# Reading the interface between a minibinder and a YdeI/OmpD-associated protein

The surface our binder covers has three parts: an extended N-terminal segment that mixes hydrophobic and basic side chains, the start of a central helix bearing a tyrosine, and a C-terminal loop rich in tyrosine and methionine. They belong to the target, Bacteriocin-protection, YdeI or OmpD-Associated. Facing them is a three-helix minibinder of 79 residues.

Target sequence: MVDYSKLKRAINPMPEDVEERLIKENLMELYRKRPPYQQNDYLGWILKAKRPETREKRINQMIEELRSGNKYMGMDYRAK

Starting binder: GPLSDDEAAALLAFLKKRVMAGIDKARAKSKSGKVSADTVEDTVNAVLKKQGLEEDKEIFEIIHAIVLKEIKAENAAAQ

Here is the predicted structure of the unmutated complex.
């Protein structure tokens, strides 16, 4: 049996460090312009990092991809 | 009215199959053999539009999540 509710993406909260970083880098508007799935997936990806070094690398990658506008988590993407 | 569990499962299987076929076509045309996030979005939207489901945001999110997870796994394996 298919349960639609269990097939939906989990909703990830925005951690304070990510929020502060997006504001500091002046990228919150570009972040909010991304499709909802990209916003949520970035947060989930960052939250899953167990080591602080990995977390920082993932935050930095999101920042660079937002700034360039040409990537989403390593996949090619062009802002519409 | 609301779909039965069997009808919902059949619909999801049908949509996934159509989307993956479209993505396989796009992958074959790509020089890198990789599919962009744009192509995944566009393919899901095109399949849903053909089925009259373009305004159903819930079905979009479900199908897109299933397909995107599979594509991310395929992209990682190709590296």
């Amino acid at each position: 049996m298919v349960d639609y509710s269990k097939l939906k993406r989990a909703i990830n909260p925005m951690p304070e460090d990510v929020e502060e970083r997006l504001i500091k880098e002046n990228l919150m508007e570009l972040y909010r312009k991304r499709p909802p799935y990209q916003q949520n997936d970035y947060l989930g990806w960052i939250l899953k990092a167990k080591r602080p070094e990995t977390r920082e690398k993932r935050i930095n990658q999101m920042i660079e991809e937002l700034r360039s506008g040409n990537k989403y988590m390593g996949m090619d993407y062009r802002a519409k | 009215g609301p779909l039965s569990d069997d009808e919902a499962a059949a619909l999801l299987a049908f949509l996934k199959k159509r989307v993956m076929a479209g993505i396989d076509k796009a992958r074959a045309k790509s020089k890198s053999g990789k599919v962009s996030a744009d192509t995944v979005e566009d393919t899901v939207n095109a399949v849903l539009k053909k089925q009259g489901l373009e305004e159903d945001k819930e079905i979009f999110e479900i199908i897109h999540a299933i397909v995107l997870k599979e594509i991310k796994a395929e992209n990682a394996a190709a590296q």

Every structure and every effect on binding here is a computed estimate, presumably reasonable, but never measured. Each candidate is compared with the baseline, meaning the best design so far. Mutations are always in the binder, and target residues are identified as such.

## Helix 3 and the target's N-terminal segment

Ala65, in binder helix 3, rests against target Arg9. Is Ala65Ser worth synthesizing if our goal is tighter binding?

Result: Probably not; predicted binding looks unchanged. Serine only grazes target Arg9, and its added hydroxyl seems to offer nothing useful. The starting design remains the baseline.

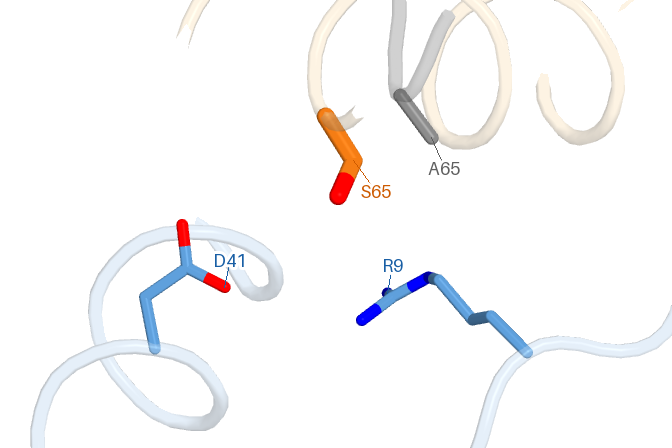
Ala65Ser near target Arg9 and Asp41, with the old side chain gray, the new one orange and target residues blue. The close-ups each come from a single predicted structure, whose polar contacts are dashed; the text goes by what most predictions agree on, which may be fewer bonds.

Asp56, in a binder loop, has no lasting contact with the target, while Glu58 in helix 3 forms a salt bridge with target Lys8. Would Asp56Tyr/Glu58Asp tighten or loosen the grip?

Result: Tighten it greatly, by prediction. Tyr56 lies against target Tyr4, and Asp58 keeps the salt bridge while hydrogen bonding to the backbone of target Arg9. Binder Gly1 and Leu3 also gain backbone hydrogen bonds with target Asp3. Aromatic packing and a shorter acid may together settle this segment, though we cannot divide the credit. Both mutations enter the baseline.

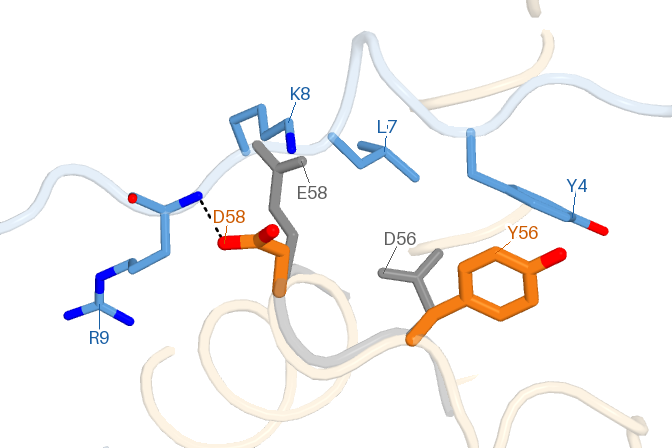
Asp56Tyr/Glu58Asp with target Tyr4, Leu7, Lys8 and Arg9, the old binder overlaid on the new pose.

Asp58 now holds target Lys8 and Arg9, and Ala65 just brushes target Arg9 and Asp41. What happens to binding in the Asp58Glu/Ala65Gly candidate?

Result: It is predicted to go down. Glu58 keeps the backbone hydrogen bond but loses the salt bridge, and Gly65 makes no stable contact. Glutamate managed that bridge in the starting design, so length alone is an incomplete explanation; glycine may also unsettle the helix. We keep neither.

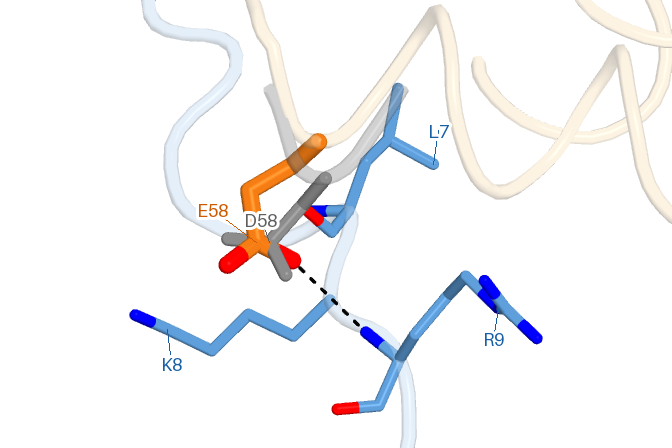
Asp58Glu beside target Leu7, Lys8 and Arg9.

## Around the target's C-terminal loop

Leu68, farther along helix 3, leans on target Met75. Is Leu68Glu worth making for a tighter complex?

Result: No, it is expected to bind worse. Glutamate touches and hydrogen bonds to target Tyr72, but it also brings a negative charge close to target Asp41. Repulsion and lost hydrophobic packing probably outweigh the new bond, and leucine stays.

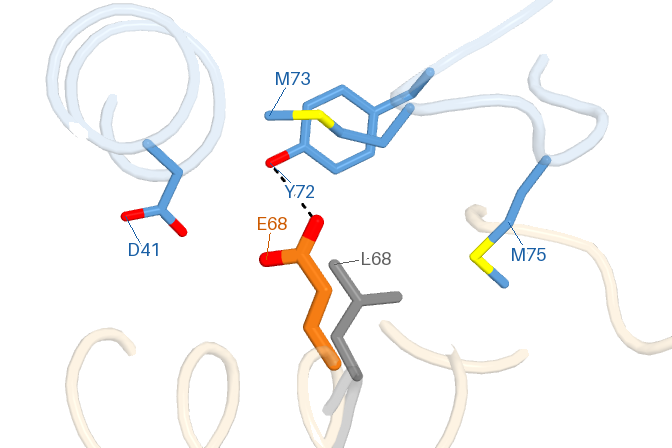
Leu68Glu among target Asp41, Tyr72, Met73 and Met75.

Asp38, in helix 2, sits against target Tyr77 and hydrogen bonds to the backbone of target Arg78. Would Asp38Asn tighten or loosen the grip?

Result: The modelled grip tightens. Asparagine preserves both contacts and adds packing against target Arg78, while binder Glu41 and Asp42 gain salt bridges with target Lys80. Removing one charge from this acidic cluster may let the others pair better with the lysine. Asn38 is carried forward.

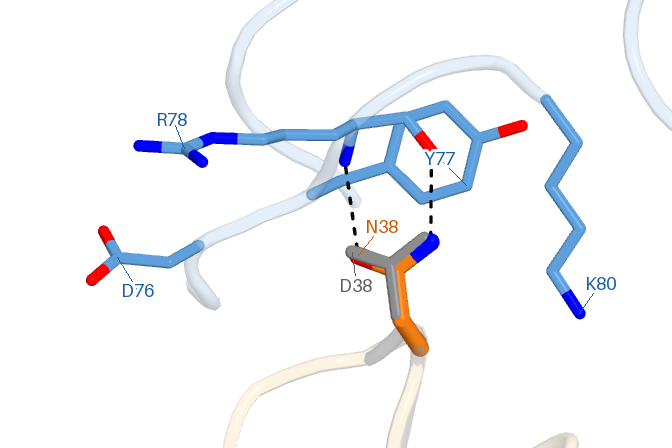
Asp38Asn with target Asp76, Tyr77, Arg78 and Lys80.

Ala37, in helix 2, nestles against target Tyr72 and Tyr77 and pairs backbone to backbone with target Asp76. Phe60, in helix 3, touches target Tyr37. What happens to binding with Ala37Leu/Phe60Val?

Result: Predicted binding falls sharply. Leu37 reaches target Met75 but loses the backbone bond, and Val60 no longer holds the target. Leucine may prop the loop away while valine leaves a gap; either could be responsible. The baseline stands.

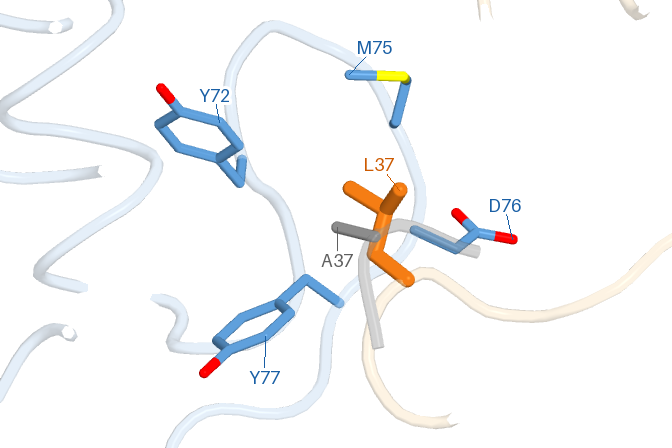
Ala37Leu against target Tyr72, Met75, Asp76 and Tyr77.

Leu12, in helix 1, meets target Leu7, and Ser36, just before helix 2, meets target Asp76. Is Leu12Asp/Ser36Gly worth synthesizing?

Result: No, computed binding is far worse. Asp12 loses touch with the target, Gly36 only skims target Met75 and Asp76, and the binder's N-terminus loses backbone bonds to target Met1 and Asp3. A charge is a poor partner for leucine, and glycine may slacken the loop, so both are plausible causes. Neither is kept.

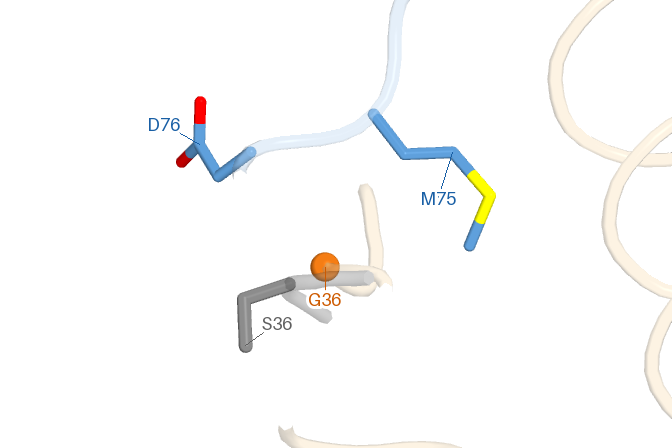
Ser36Gly near target Met75 and Asp76.

Val35, in the same binder loop, scarcely reaches target Met75, while His64 in helix 3 lies on target Tyr37. Would Val35Tyr/His64Met tighten or loosen the hold?

Result: Neither, according to the prediction. Tyr35 settles against target Met75, and Met64 maintains the tyrosine contact. Gains may be offset by losses elsewhere, including the bridge from binder Glu41 to target Lys80. The baseline is unchanged.

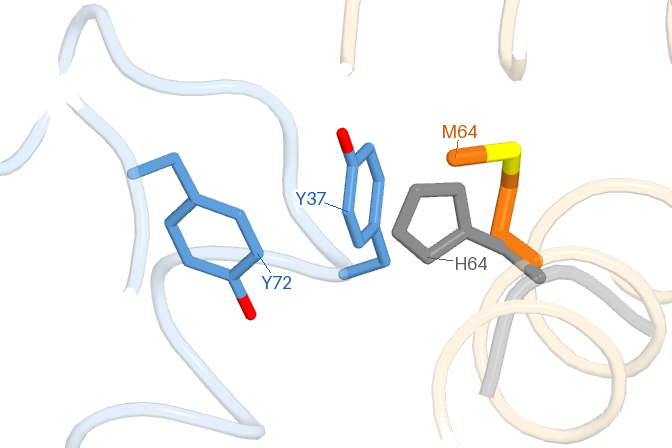
His64Met with target Tyr37 and Tyr72.

## The target's N-terminal segment and central helix

Leu3, in the binder's N-terminal tail, touches target Val2 and Tyr4, and its backbone hydrogen bonds to target Asp3 and Lys6. What happens to binding in the Leu3Trp candidate?

Result: It is expected to drop. Tryptophan contacts target Val2 and Lys6, but those hydrogen bonds disappear, as do the backbone bonds from binder Gly1. The bulky ring probably keeps the two chains from lying closely together. Leu3 stays.

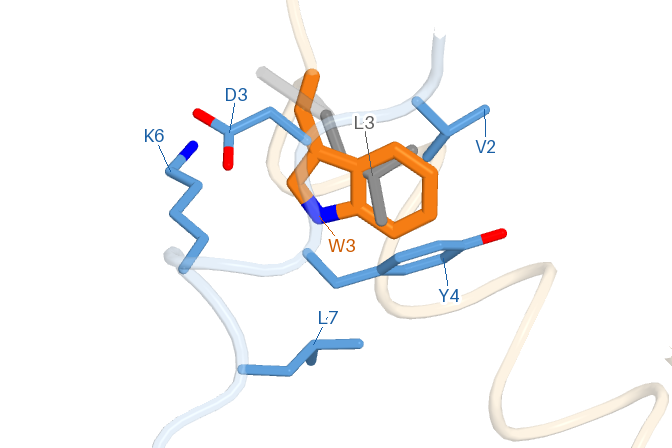
Leu3Trp among target Val2, Asp3, Tyr4, Lys6 and Leu7.

Ile62, in helix 3, fits against target Leu7, Lys8 and Arg9. If we want a firmer grip, is Ile62Gln worth making?

Result: No, it is predicted to bind worse. Glutamine adds a hydrogen bond to the backbone of target Leu7 but gives up packing with target Lys8, and binder Glu61 loses its bond to target Asn40. A branched hydrophobic side chain apparently fills this site better, so we retain isoleucine.

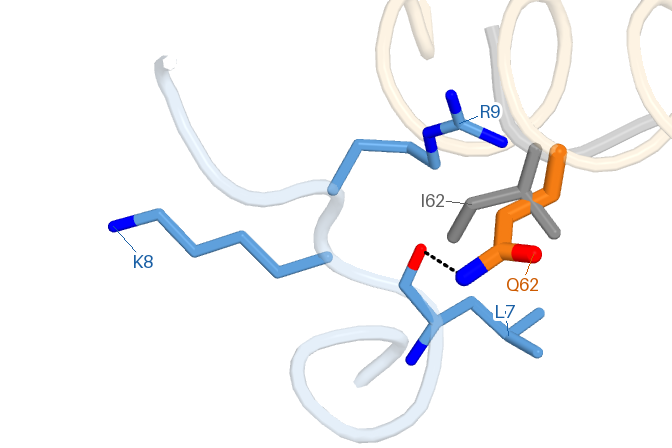
Ile62Gln beside target Leu7, Lys8 and Arg9.

In separate binder loops, Ser36 contacts target Asp76 and Tyr56 contacts target Tyr4. Would Ser36Ile/Tyr56Trp tighten or loosen the grip?

Result: Loosen it, as modelled. Both positions keep their partners, and Trp56 also reaches target Ser5, so the local contacts do not explain the decline. The loss of the backbone bond between binder Leu3 and target Asp3 may contribute. The pair is set aside.

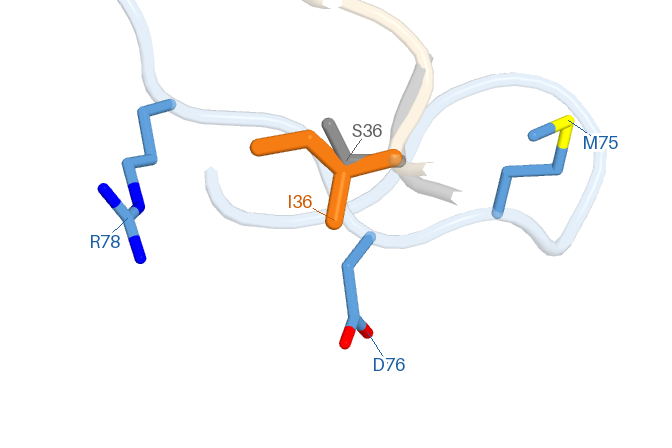
Ser36Ile with target Met75, Asp76 and Arg78.

Glu61, in helix 3, touches target Arg9 and Tyr37 and hydrogen bonds to target Asn40, with the like charge of target Asp41 nearby. What happens to binding with Glu61Gln?

Result: Predicted binding stays about level. Glutamine keeps the packing and now hydrogen bonds to target Arg9 and Asp41. Relief from repulsion may be balanced by losing the bond to target Asn40 and the charge attraction to the arginine. Glu61 remains.

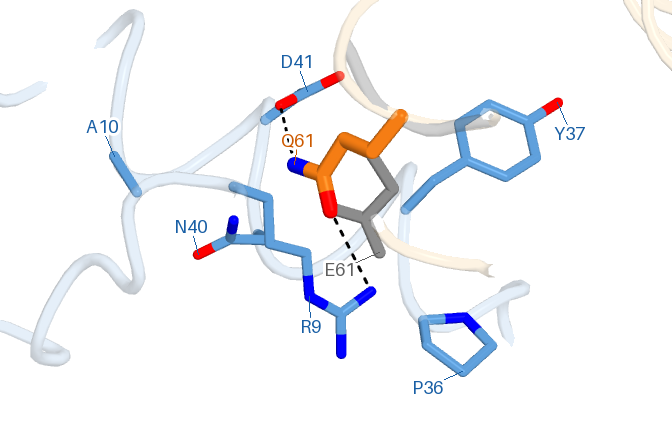
Glu61Gln amid target Arg9, Ala10, Pro36, Tyr37, Asn40 and Asp41.

Leu3 lies along target Val2, Asp3 and Tyr4, while Glu61 spans target Arg9, Tyr37 and Asn40. Is Leu3Gln/Glu61Thr worth synthesizing?

Result: No, it is expected to bind much worse. Gln3 has no stable partner, binder Gly1 loses its backbone bonds, and Thr61 retains only target Arg9. Likely the tail loses its hydrophobic anchor while threonine is too short to reach the target's helix, though their shares are unknown. Neither goes forward.

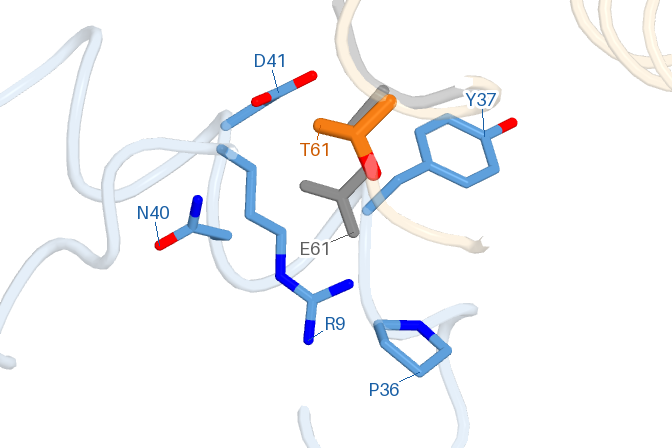
Glu61Thr with target Arg9, Pro36, Tyr37, Asn40 and Asp41.

Asp5, early in helix 1, forms a salt bridge with target Lys6. Would Asp5Gly tighten or loosen the hold?

Result: Neither; computed binding is about the same. The bridge vanishes, along with the bond from the backbone of binder Leu3 to that lysine. Salt bridges open to water often contribute little, which may be the case here. The baseline keeps Asp5.

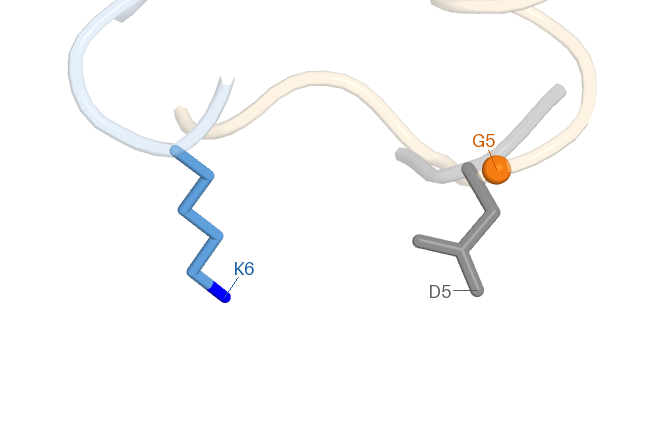
Asp5Gly next to target Lys6.

Asp58 pairs with target Lys8 and the backbone of target Arg9, and His64 rests on target Tyr37. What happens to binding in the Asp58Leu/His64Leu candidate?

Result: It is predicted to weaken. Leu58 touches target Leu7 and Arg9, but its side chain can make neither polar bond. Leu64 keeps the tyrosine contact, as methionine does, which makes position 58 the likelier cause without proving it. Both mutations are dropped.

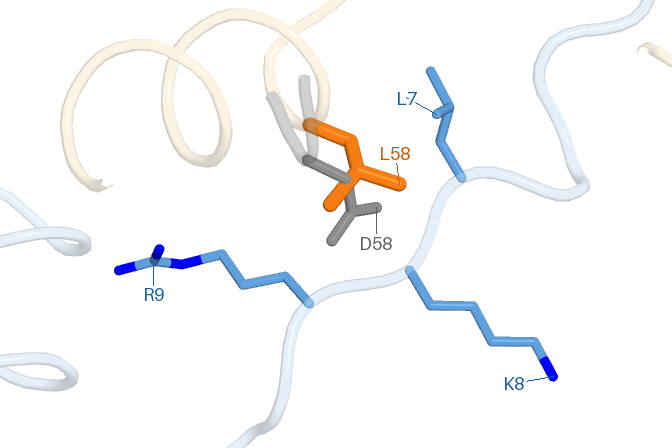
Asp58Leu against target Leu7, Lys8 and Arg9.

## The target's methionine patch

In the current baseline, Leu68 touches target Met73, and Ile71, a turn farther along helix 3, has no consistent contact. Is Leu68Phe/Ile71Val worth making?

Result: Yes, likely worth it, since predicted binding improves. Phe68 spreads across target Tyr72, Met73 and Met75, and Val71 also meets target Met75. Aromatic rings pack well against tyrosine and methionine, a plausible reason for the gain, although neither mutation is tested alone. Both join the baseline.

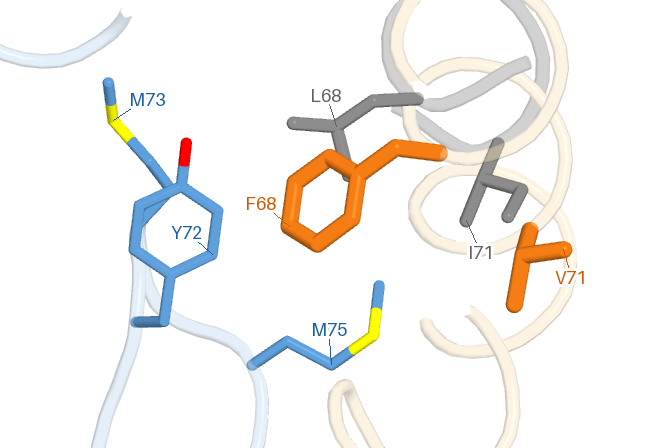
Leu68Phe/Ile71Val with target Tyr72, Met73 and Met75.

Tyr56 lies against target Tyr4, and Phe68 covers target Tyr72, Met73 and Met75. Would Tyr56Met/Phe68Ile tighten or loosen the grip?

Result: The modelled grip loosens. Met56 still touches target Tyr4, but Ile68 misses target Met73, and binder Val71 loses target Met75. Reduced coverage of the patch is a reasonable explanation, though losing the ring at position 56 may matter too. The baseline holds.

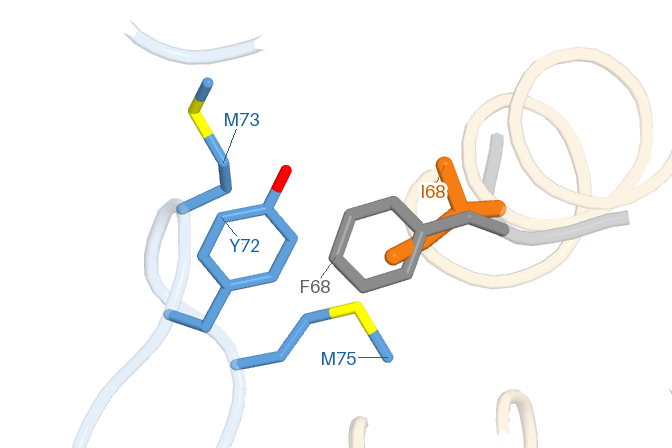
Phe68Ile beside target Tyr72, Met73 and Met75.

## The whole interface

The best design overall carries Asp38Asn/Asp56Tyr/Glu58Asp/Leu68Phe/Ile71Val. It is predicted to bind far better than the start, and its interface is modelled with confidence.

Final binder: GPLSDDEAAALLAFLKKRVMAGIDKARAKSKSGKVSANTVEDTVNAVLKKQGLEEYKDIFEIIHAIVFKEVKAENAAAQ

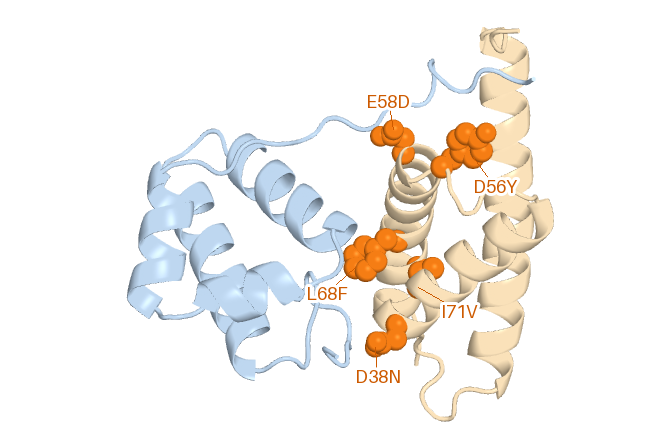
The final complex, with the target pale blue, the binder pale orange and side chains that differ from the start as orange spheres.

So what does this target want? Along its N-terminal segment, the predictions favor close backbone pairing with the binder's tail, supported by binder Leu3 and Ile62, and probably Leu12. They also favor binder Tyr56 and Asp58 as a pair: a ring for target Tyr4 and a short acid for target Lys8.

At the target's central helix, the favored designs surround target Tyr37 with binder Glu41, Phe60 and His64, plus a long polar side chain at position 61, where glutamate and glutamine fare alike. At the C-terminal loop, the predictions favor neutral Asn38 on the binder, the small Ser36 and Ala37, and Phe68 with Val71 over the target's methionines. Of those loop contacts, only Asn38 is supported by a single mutation.

The predictions argue against tryptophan at binder position 3, glutamine at 62 and an acid at 68. Less certainly, since the evidence comes from paired mutations, they discourage bulk at 37, charge at 12 and shorter side chains at 60 and 61. Above all, they favor preserving backbone pairing and hydrophobic fit over trading either for an extra side-chain contact.